# Designing a minibinder against a TIGR03792 family protein

The surface this binder covers combines exposed β-strand, neighbouring helices and a connecting loop, with aromatic and aliphatic side chains set among charged ones. It belongs to a TIGR03792 family protein from the Terrabacteria group, and the sequence may represent just one domain. Every structure and outcome here is a model prediction, and none is an experimental result.

Target sequence: MSDGFRYTSDERLPVEVLVFDVAPEHVAEFLTVDHEVWTLGEAFIDGADHIPFLSKEVWLDDAHPGRITLTFVWESLDSWQQVGETTLQEALQARFDERFTHPVTLVRAYHEDSNYGIHRWSRFERTD

Starting binder, 64 residues: SLADELDQDFIRYVAKLARLWAKDRPSEVSFEVPFKGNLVLVTVTFDDDAEIVDIEAEIIERLN

Folding the sequences together gives this model.
Amino acid sequence: MSDGFRYTSDERLPVEVLVFDVAPEHVAEFLTVDHEVWTLGEAFIDGADHIPFLSKEVWLDDAHPGRITLTFVWESLDSWQQVGETTLQEALQARFDERFTHPVTLVRAYHEDSNYGIHRWSRFERTD
Amino acid sequence: SLADELDQDFIRYVAKLARLWAKDRPSEVSFEVPFKGNLVLVTVTFDDDAEIVDIEAEIIERLN
Repeated sequence: MSDGFRYTSDERLPVEVLVFDVAPEHVAEFLTVDHEVWTLGEAFIDGADHIPFLSKEVWLDDAHPGRITLTFVWESLDSWQQVGETTLQEALQARFDERFTHPVTLVRAYHEDSNYGIHRWSRFERTD
Repeated sequence: SLADELDQDFIRYVAKLARLWAKDRPSEVSFEVPFKGNLVLVTVTFDDDAEIVDIEAEIIERLN
């Protein structure tokens, strides 16, 4: 009986991980604006017939206040490239910057499609 | 060079992203990427037209 979980394996789904630093007192605001502008803006692109990423997660690190990790599992490299189009990225950044006026530093990035990039090989998840 | 060994499409993507997030459109950005068991600090320089004119890389930590 396999009710209540899903396991997929032997995959090569592009993963993107971005690590940012912001002032700790602005993290809650960053999270709200990131969701309302970046997450929704990338999920619901005009003319697209589905969300181009399978998931986006935001992680916080209690040992490093102000450090925010964004993780994506993309549907494909083509989907990632469509979202990465310069005009869209600049429009979303401008909307983000109007609402979040504090400094943001991108401190680290991981991406599939490099010699030491990362990708999702498997996923085991509870479905109930 | 170490910089030449890095995936150029990836580095250019991340550099443009880092510059967009910085808000003041700086002429130089730095970020860390893993490469061949090391953490590498990459520094990318832009000209006045937002074109990349230099990529430098330096190992700053062994990742195990």

Each round makes substitutions in the current lead, meaning the best binder so far, and compares the result with it.

## The first strand and the helix beside it

Round 1 tries E32D, and predicted binding to the target improves. The starting binder has no reliable placement, whereas D32, in the binder's first strand, forms backbone hydrogen bonds with target V107 and A109 and a salt bridge with target R108. This resembles one β-sheet extending another, though without an earlier pose it is unclear why the shorter acid helps. D32 carries forward.

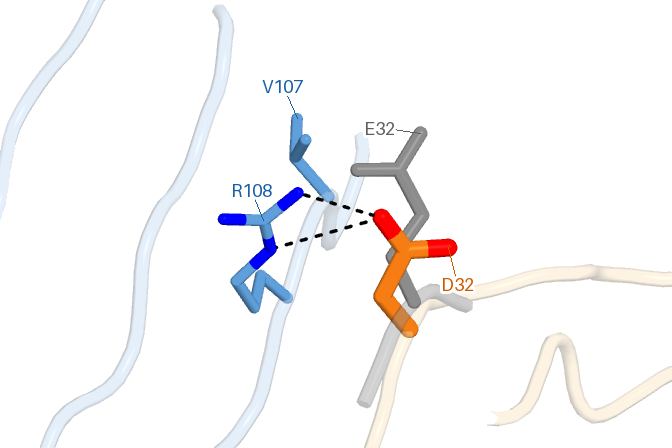
E32D near target V107 and R108, with the old side chain gray, the new one orange and target residues blue. Here and below, any dashes link polar atoms that lie close in one sampled model; the text counts only contacts that most of the models share.

In round 2, Y13H/L20M/D32E gives a much weaker predicted hit than the current lead, and the model cannot place it convincingly. In the lead's first helix, Y13 hydrogen-bonds to target E16 and rests against W80 and H111, while L20 meets target W38, Q89 and Q93. Histidine's smaller ring may cover less surface, but the three changes cannot be separated.

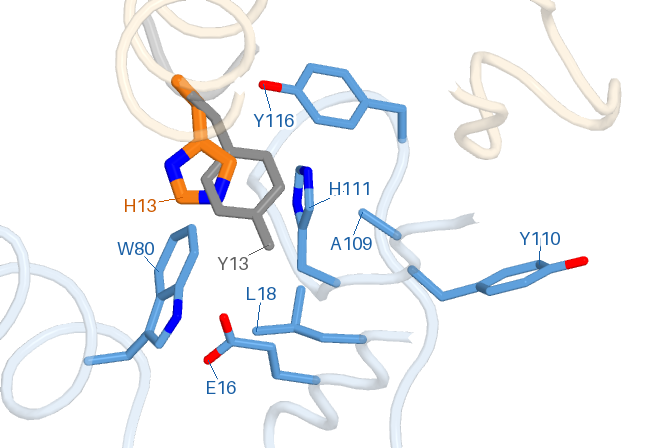
Y13H with target E16, W80 and H111.

Round 3, L20Q/K23E/S30V, renders the binder far less sticky in the prediction, again without a dependable pose. The lead's loop residue K23 forms a salt bridge with target D97 and a hydrogen bond to the backbone of target F100, so glutamate could turn attraction into repulsion. The variant also makes position 20 polar and replaces S30, which only grazes target L106, so the blame may be shared.

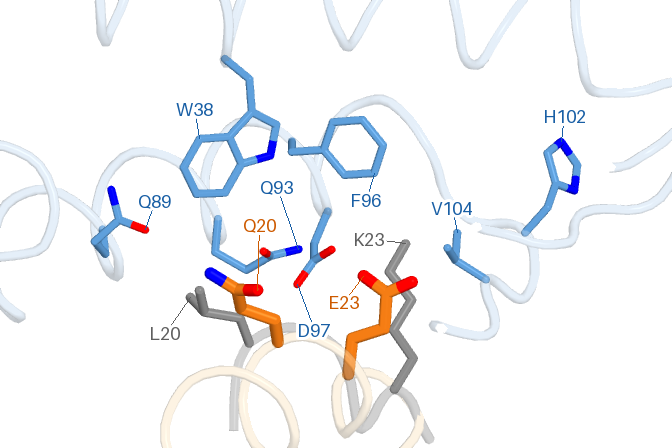
K23E and L20Q laid onto the earlier pose, near target W38, Q93 and D97.

Under F31L/D32L in round 4, predicted binding is severely impaired, and the placement becomes uncertain. Binder F31 normally lies against target L106 and V107. Two leucines remove both that aromatic ring and the charge facing target R108, and either loss could matter.

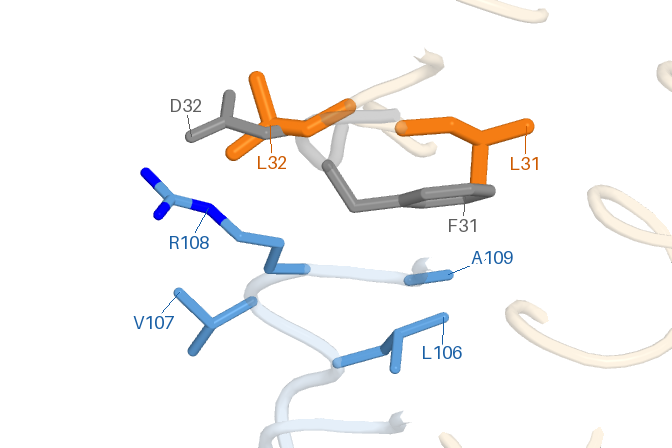
D32L and F31L laid onto the earlier pose, beside target L106, V107 and R108.

## Aromatic contacts and the binder's sheet

With F10W, round 5 yields a stronger predicted hit. F10, in the first helix, just brushes target H111; W10 lightly reaches D113 as well, while binder L20 loses a backbone hydrogen bond to target Q93. The larger indole may fill the space better, although such light contacts explain little. W10 stays.

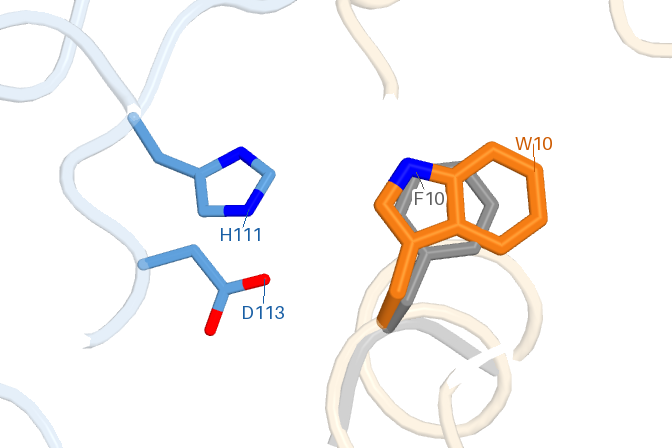
F10W beside target H111 and D113.

Round 6 brings D32E/L39M, which makes the modelled binder stickier. E32 keeps the same backbone bonds and salt bridge as D32. On the second strand, L39 only skims target R108 and Y110, whereas M39 settles against Y110, as flexible methionine often does with aromatic rings. That may contribute, but neither substitution is isolated here. Both enter the current lead.

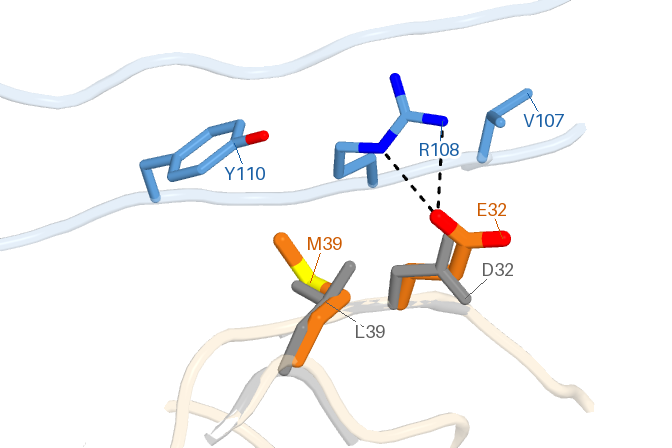
D32E and L39M with target V107, R108 and Y110.

In round 7, under W10Y, predicted binding is badly impaired. The light contacts with target H111 and D113 give way to no trustworthy pose at all. Since phenylalanine also trails tryptophan here, the position seems to prefer the larger double ring.

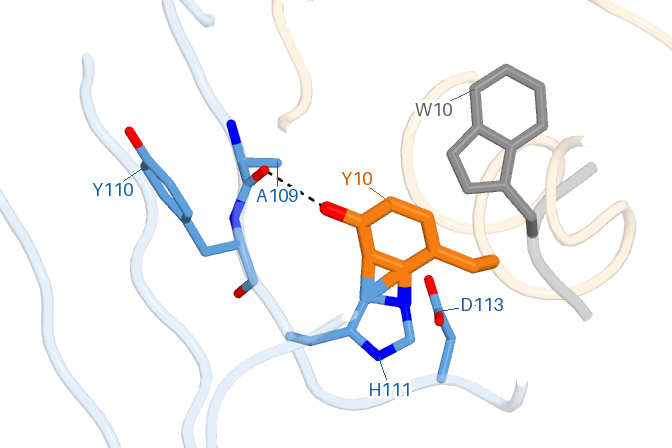
W10Y near target A109, Y110, H111 and D113.

Round 8, W21F, produces a far weaker predicted hit. W21, in the first helix, nestles among target F20, Q93, F96, V104 and L106, but phenylalanine retains only F20 and V104. Binder L20 trades target Q89 for W38, and binder V33 moves against target A109. The smaller ring probably underfills this largely hydrophobic pocket.

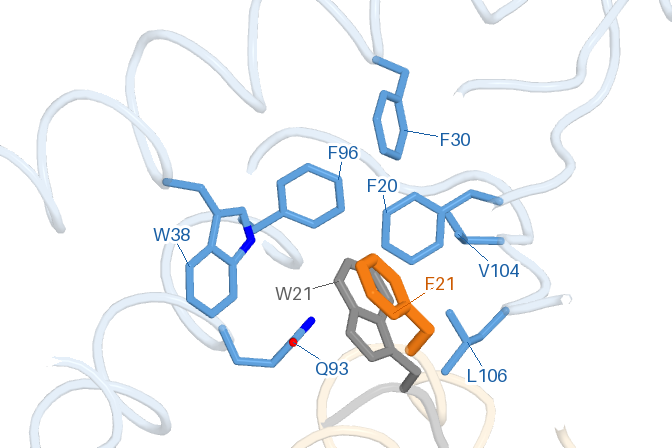
W21F among target F20, Q93, F96, V104 and L106.

L6Y/Y13E, in round 9, is predicted to leave the binder much less sticky. Binder L6 had leaned on target Y116, and Y13 on target W80 and H111; neither replacement holds a lasting contact. The pose moves, pairing the backbone of binder W21 and A22 with target V104 but pulling binder L17 off target L106. An acid plausibly fits poorly where tyrosine bonded to target E16, though L6Y may also hurt.

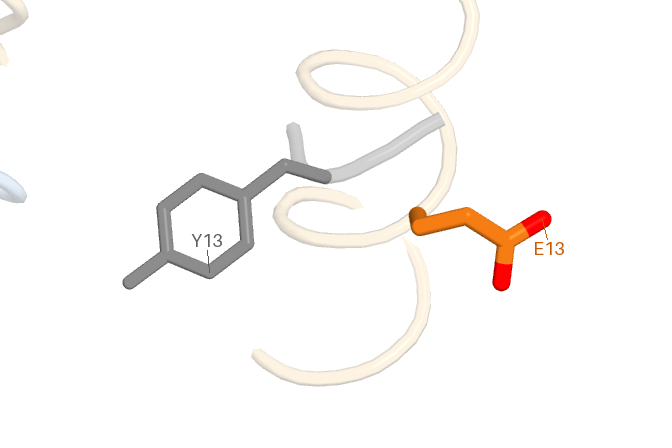
Y13E with the old binder laid onto the new pose, where no target residue is close enough to draw.

With E32I in round 10, predicted binding is strongly impaired. Isoleucine preserves the backbone bonds to target V107 and A109 and still touches R108, but cannot form the salt bridge. Binder K16 gains a hydrogen bond to the backbone of target G84. The lost charge pairing is the likeliest cause, suggesting that strand pairing alone is insufficient.

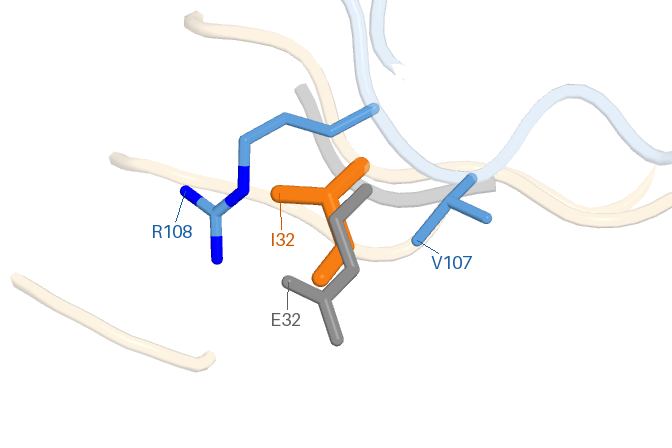
E32I beside target V107 and R108.

Round 11 tests Y13R/M39L, a much weaker hit by prediction. R13 touches target W80 and G84 but loses tyrosine's contacts with E16 and H111, and L39 sits against target R108 instead of Y110. The binder shifts, bringing its D7 near the like-charged target D113 and separating its W21 from target Q93. Either substitution could drive this rearrangement.

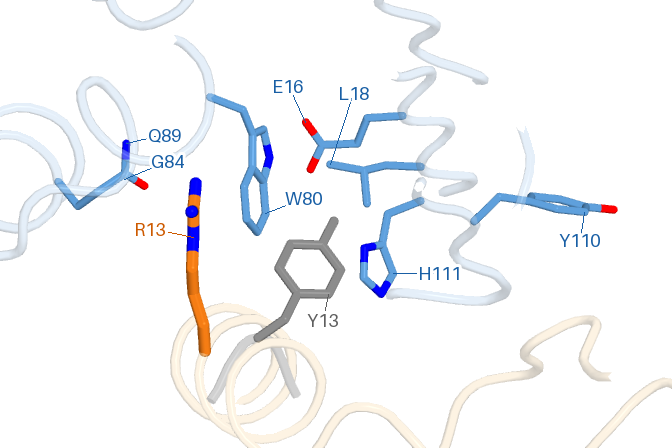
Y13R with target E16, W80, G84 and H111.

In round 12, W21F/N38D/M39L renders the modelled binder far less sticky, with no credible placement. Binder N38 had no persistent target contact, while M39 had rested on target Y110. W21F is already costly alone, so this says little about the other two changes.

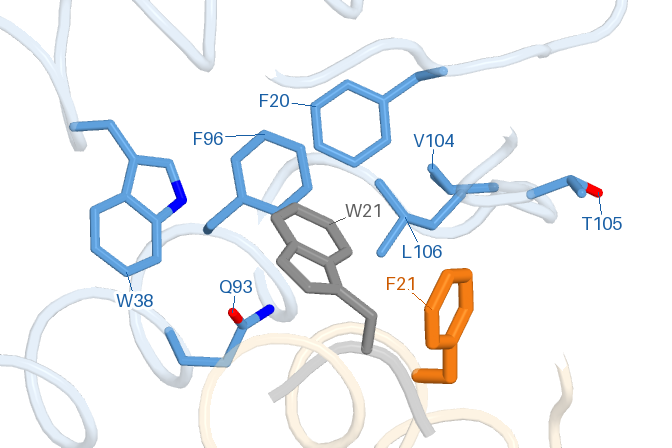
W21F near target F20, F96, V104 and L106.

## The N-terminal end and the helix face

Under round 13's D9H/V33Q, predicted binding is heavily impaired. Binder D9 sits near the like-charged target D113 but also hydrogen-bonds to target S114; H9 contacts target W80 instead. On the first strand, Q33 keeps valine's faint contact with target A109 and loses H111. The pose changes, and binder Y13 leaves target E16 and H111. Any relief of repulsion apparently fails to offset the disruption.

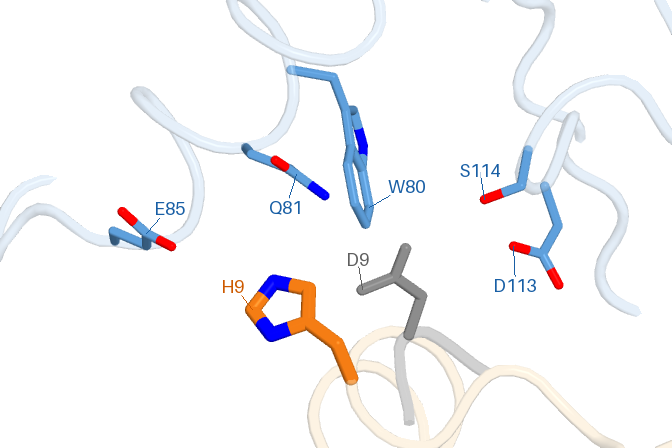
D9H with target W80, D113 and S114.

Round 14, E5D, gives a predicted hit comparable to the current lead. Neither acid at this loop position stays in contact with the target, which probably explains the indifference. The lead keeps E5.

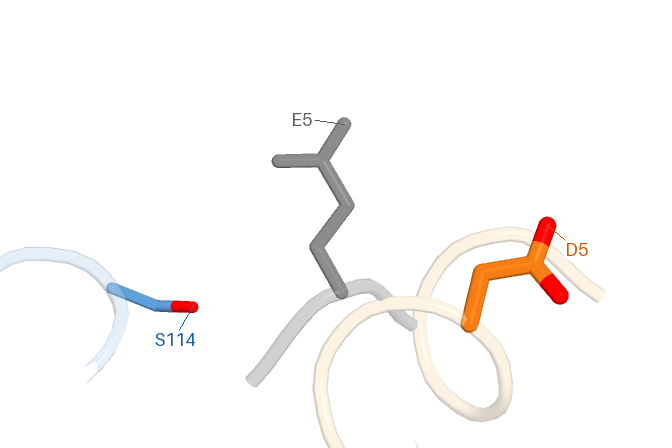
E5D near target S114.

L17K/D24G/V53T, in round 15, is predicted to make the binder stickier. L17, in the first helix, lay against target L18 and L106, whereas K17 hydrogen-bonds to target Q89 and Q93, whose amides suit a long donor side chain. The pose adjusts: binder A18 now meets target L106, W10 leans on H111, and Y13 exchanges E16 and H111 for G84. Positions 24 (loop) and 53 (third strand) remain without regular target contacts but could affect the fold, so lysine cannot take sole credit. All three carry forward.

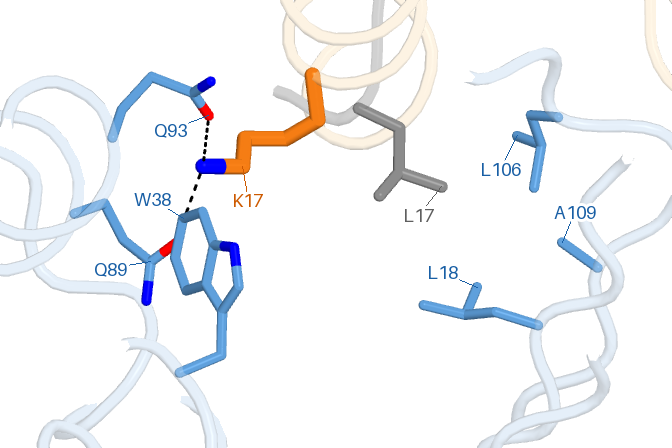
L17K among target L18, Q89, Q93 and L106.

## The paired strand edge

Round 16 returns to E32D, and predicted binding is greatly impaired. D32 retains the backbone bonds to target V107 and A109 and the R108 salt bridge, but binder A22 loses its backbone bond with target V104. Perhaps the shorter reach strains this pose. The same substitution helps in round 1, so the preferred length appears to depend on the rest of the binder.

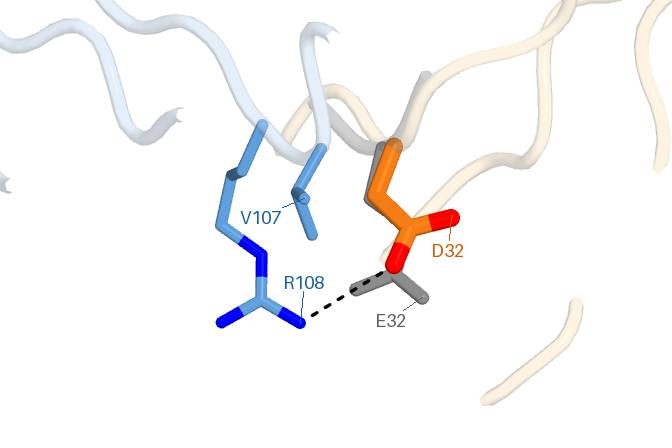
E32D next to target V107 and R108.

In round 17, V33A gives a far weaker predicted hit. Both residues merely graze target A109, yet elsewhere binder Y13 loses target G84, K17 its bond to Q89, and K36 its backbone bond to Y116. Valine favors β-strands and may brace the binder's own fold, which would explain such distant effects.

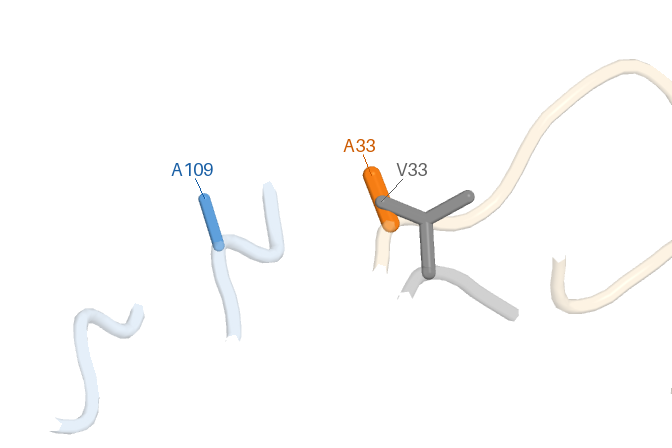
V33A beside target A109.

## The complex as a whole

The best design is the round 15 binder, which differs from the start by F10W/L17K/D24G/L39M/V53T. Its predicted binding is far better than the starting binder's, and its modelled interface is confident.

Final sequence: SLADELDQDWIRYVAKKARLWAKGRPSEVSFEVPFKGNMVLVTVTFDDDAEITDIEAEIIERLN

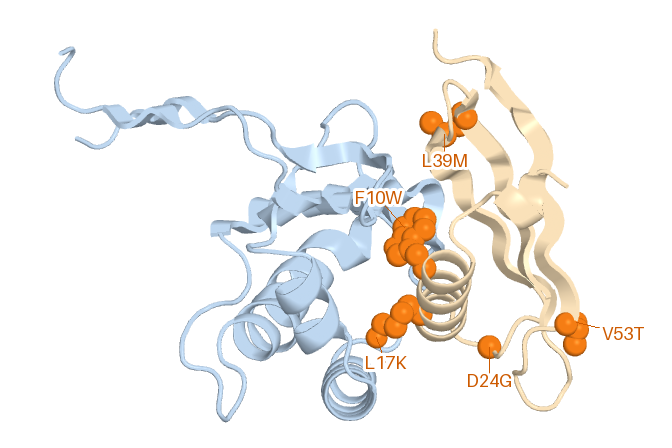
The final complex, with the target pale blue, the binder pale orange and side chains that differ from the start as orange spheres.

The predictions favor a binder strand paired with target V107 and A109, with an acid at position 32 facing R108, preferably glutamate in this design. Around it, binder F31 covers target L106, V33 seems to give support, and M39 ends up against target R108.

On the helix, they favor tryptophan at 10, against target W80, A109 and H111, and at 21, against target F20 and V104. Less firmly, since these were changed only in combination, they favor tyrosine at 13 by target W80, lysine at 17 for target Q89 and Q93, and lysine at 23 for target D97.

They argue against smaller rings at 10 or 21, a hydrophobic residue at 32, and trimming V33. Every combination replacing Y13 also fares poorly. A side chain that hardly touches this target may still be hard to replace.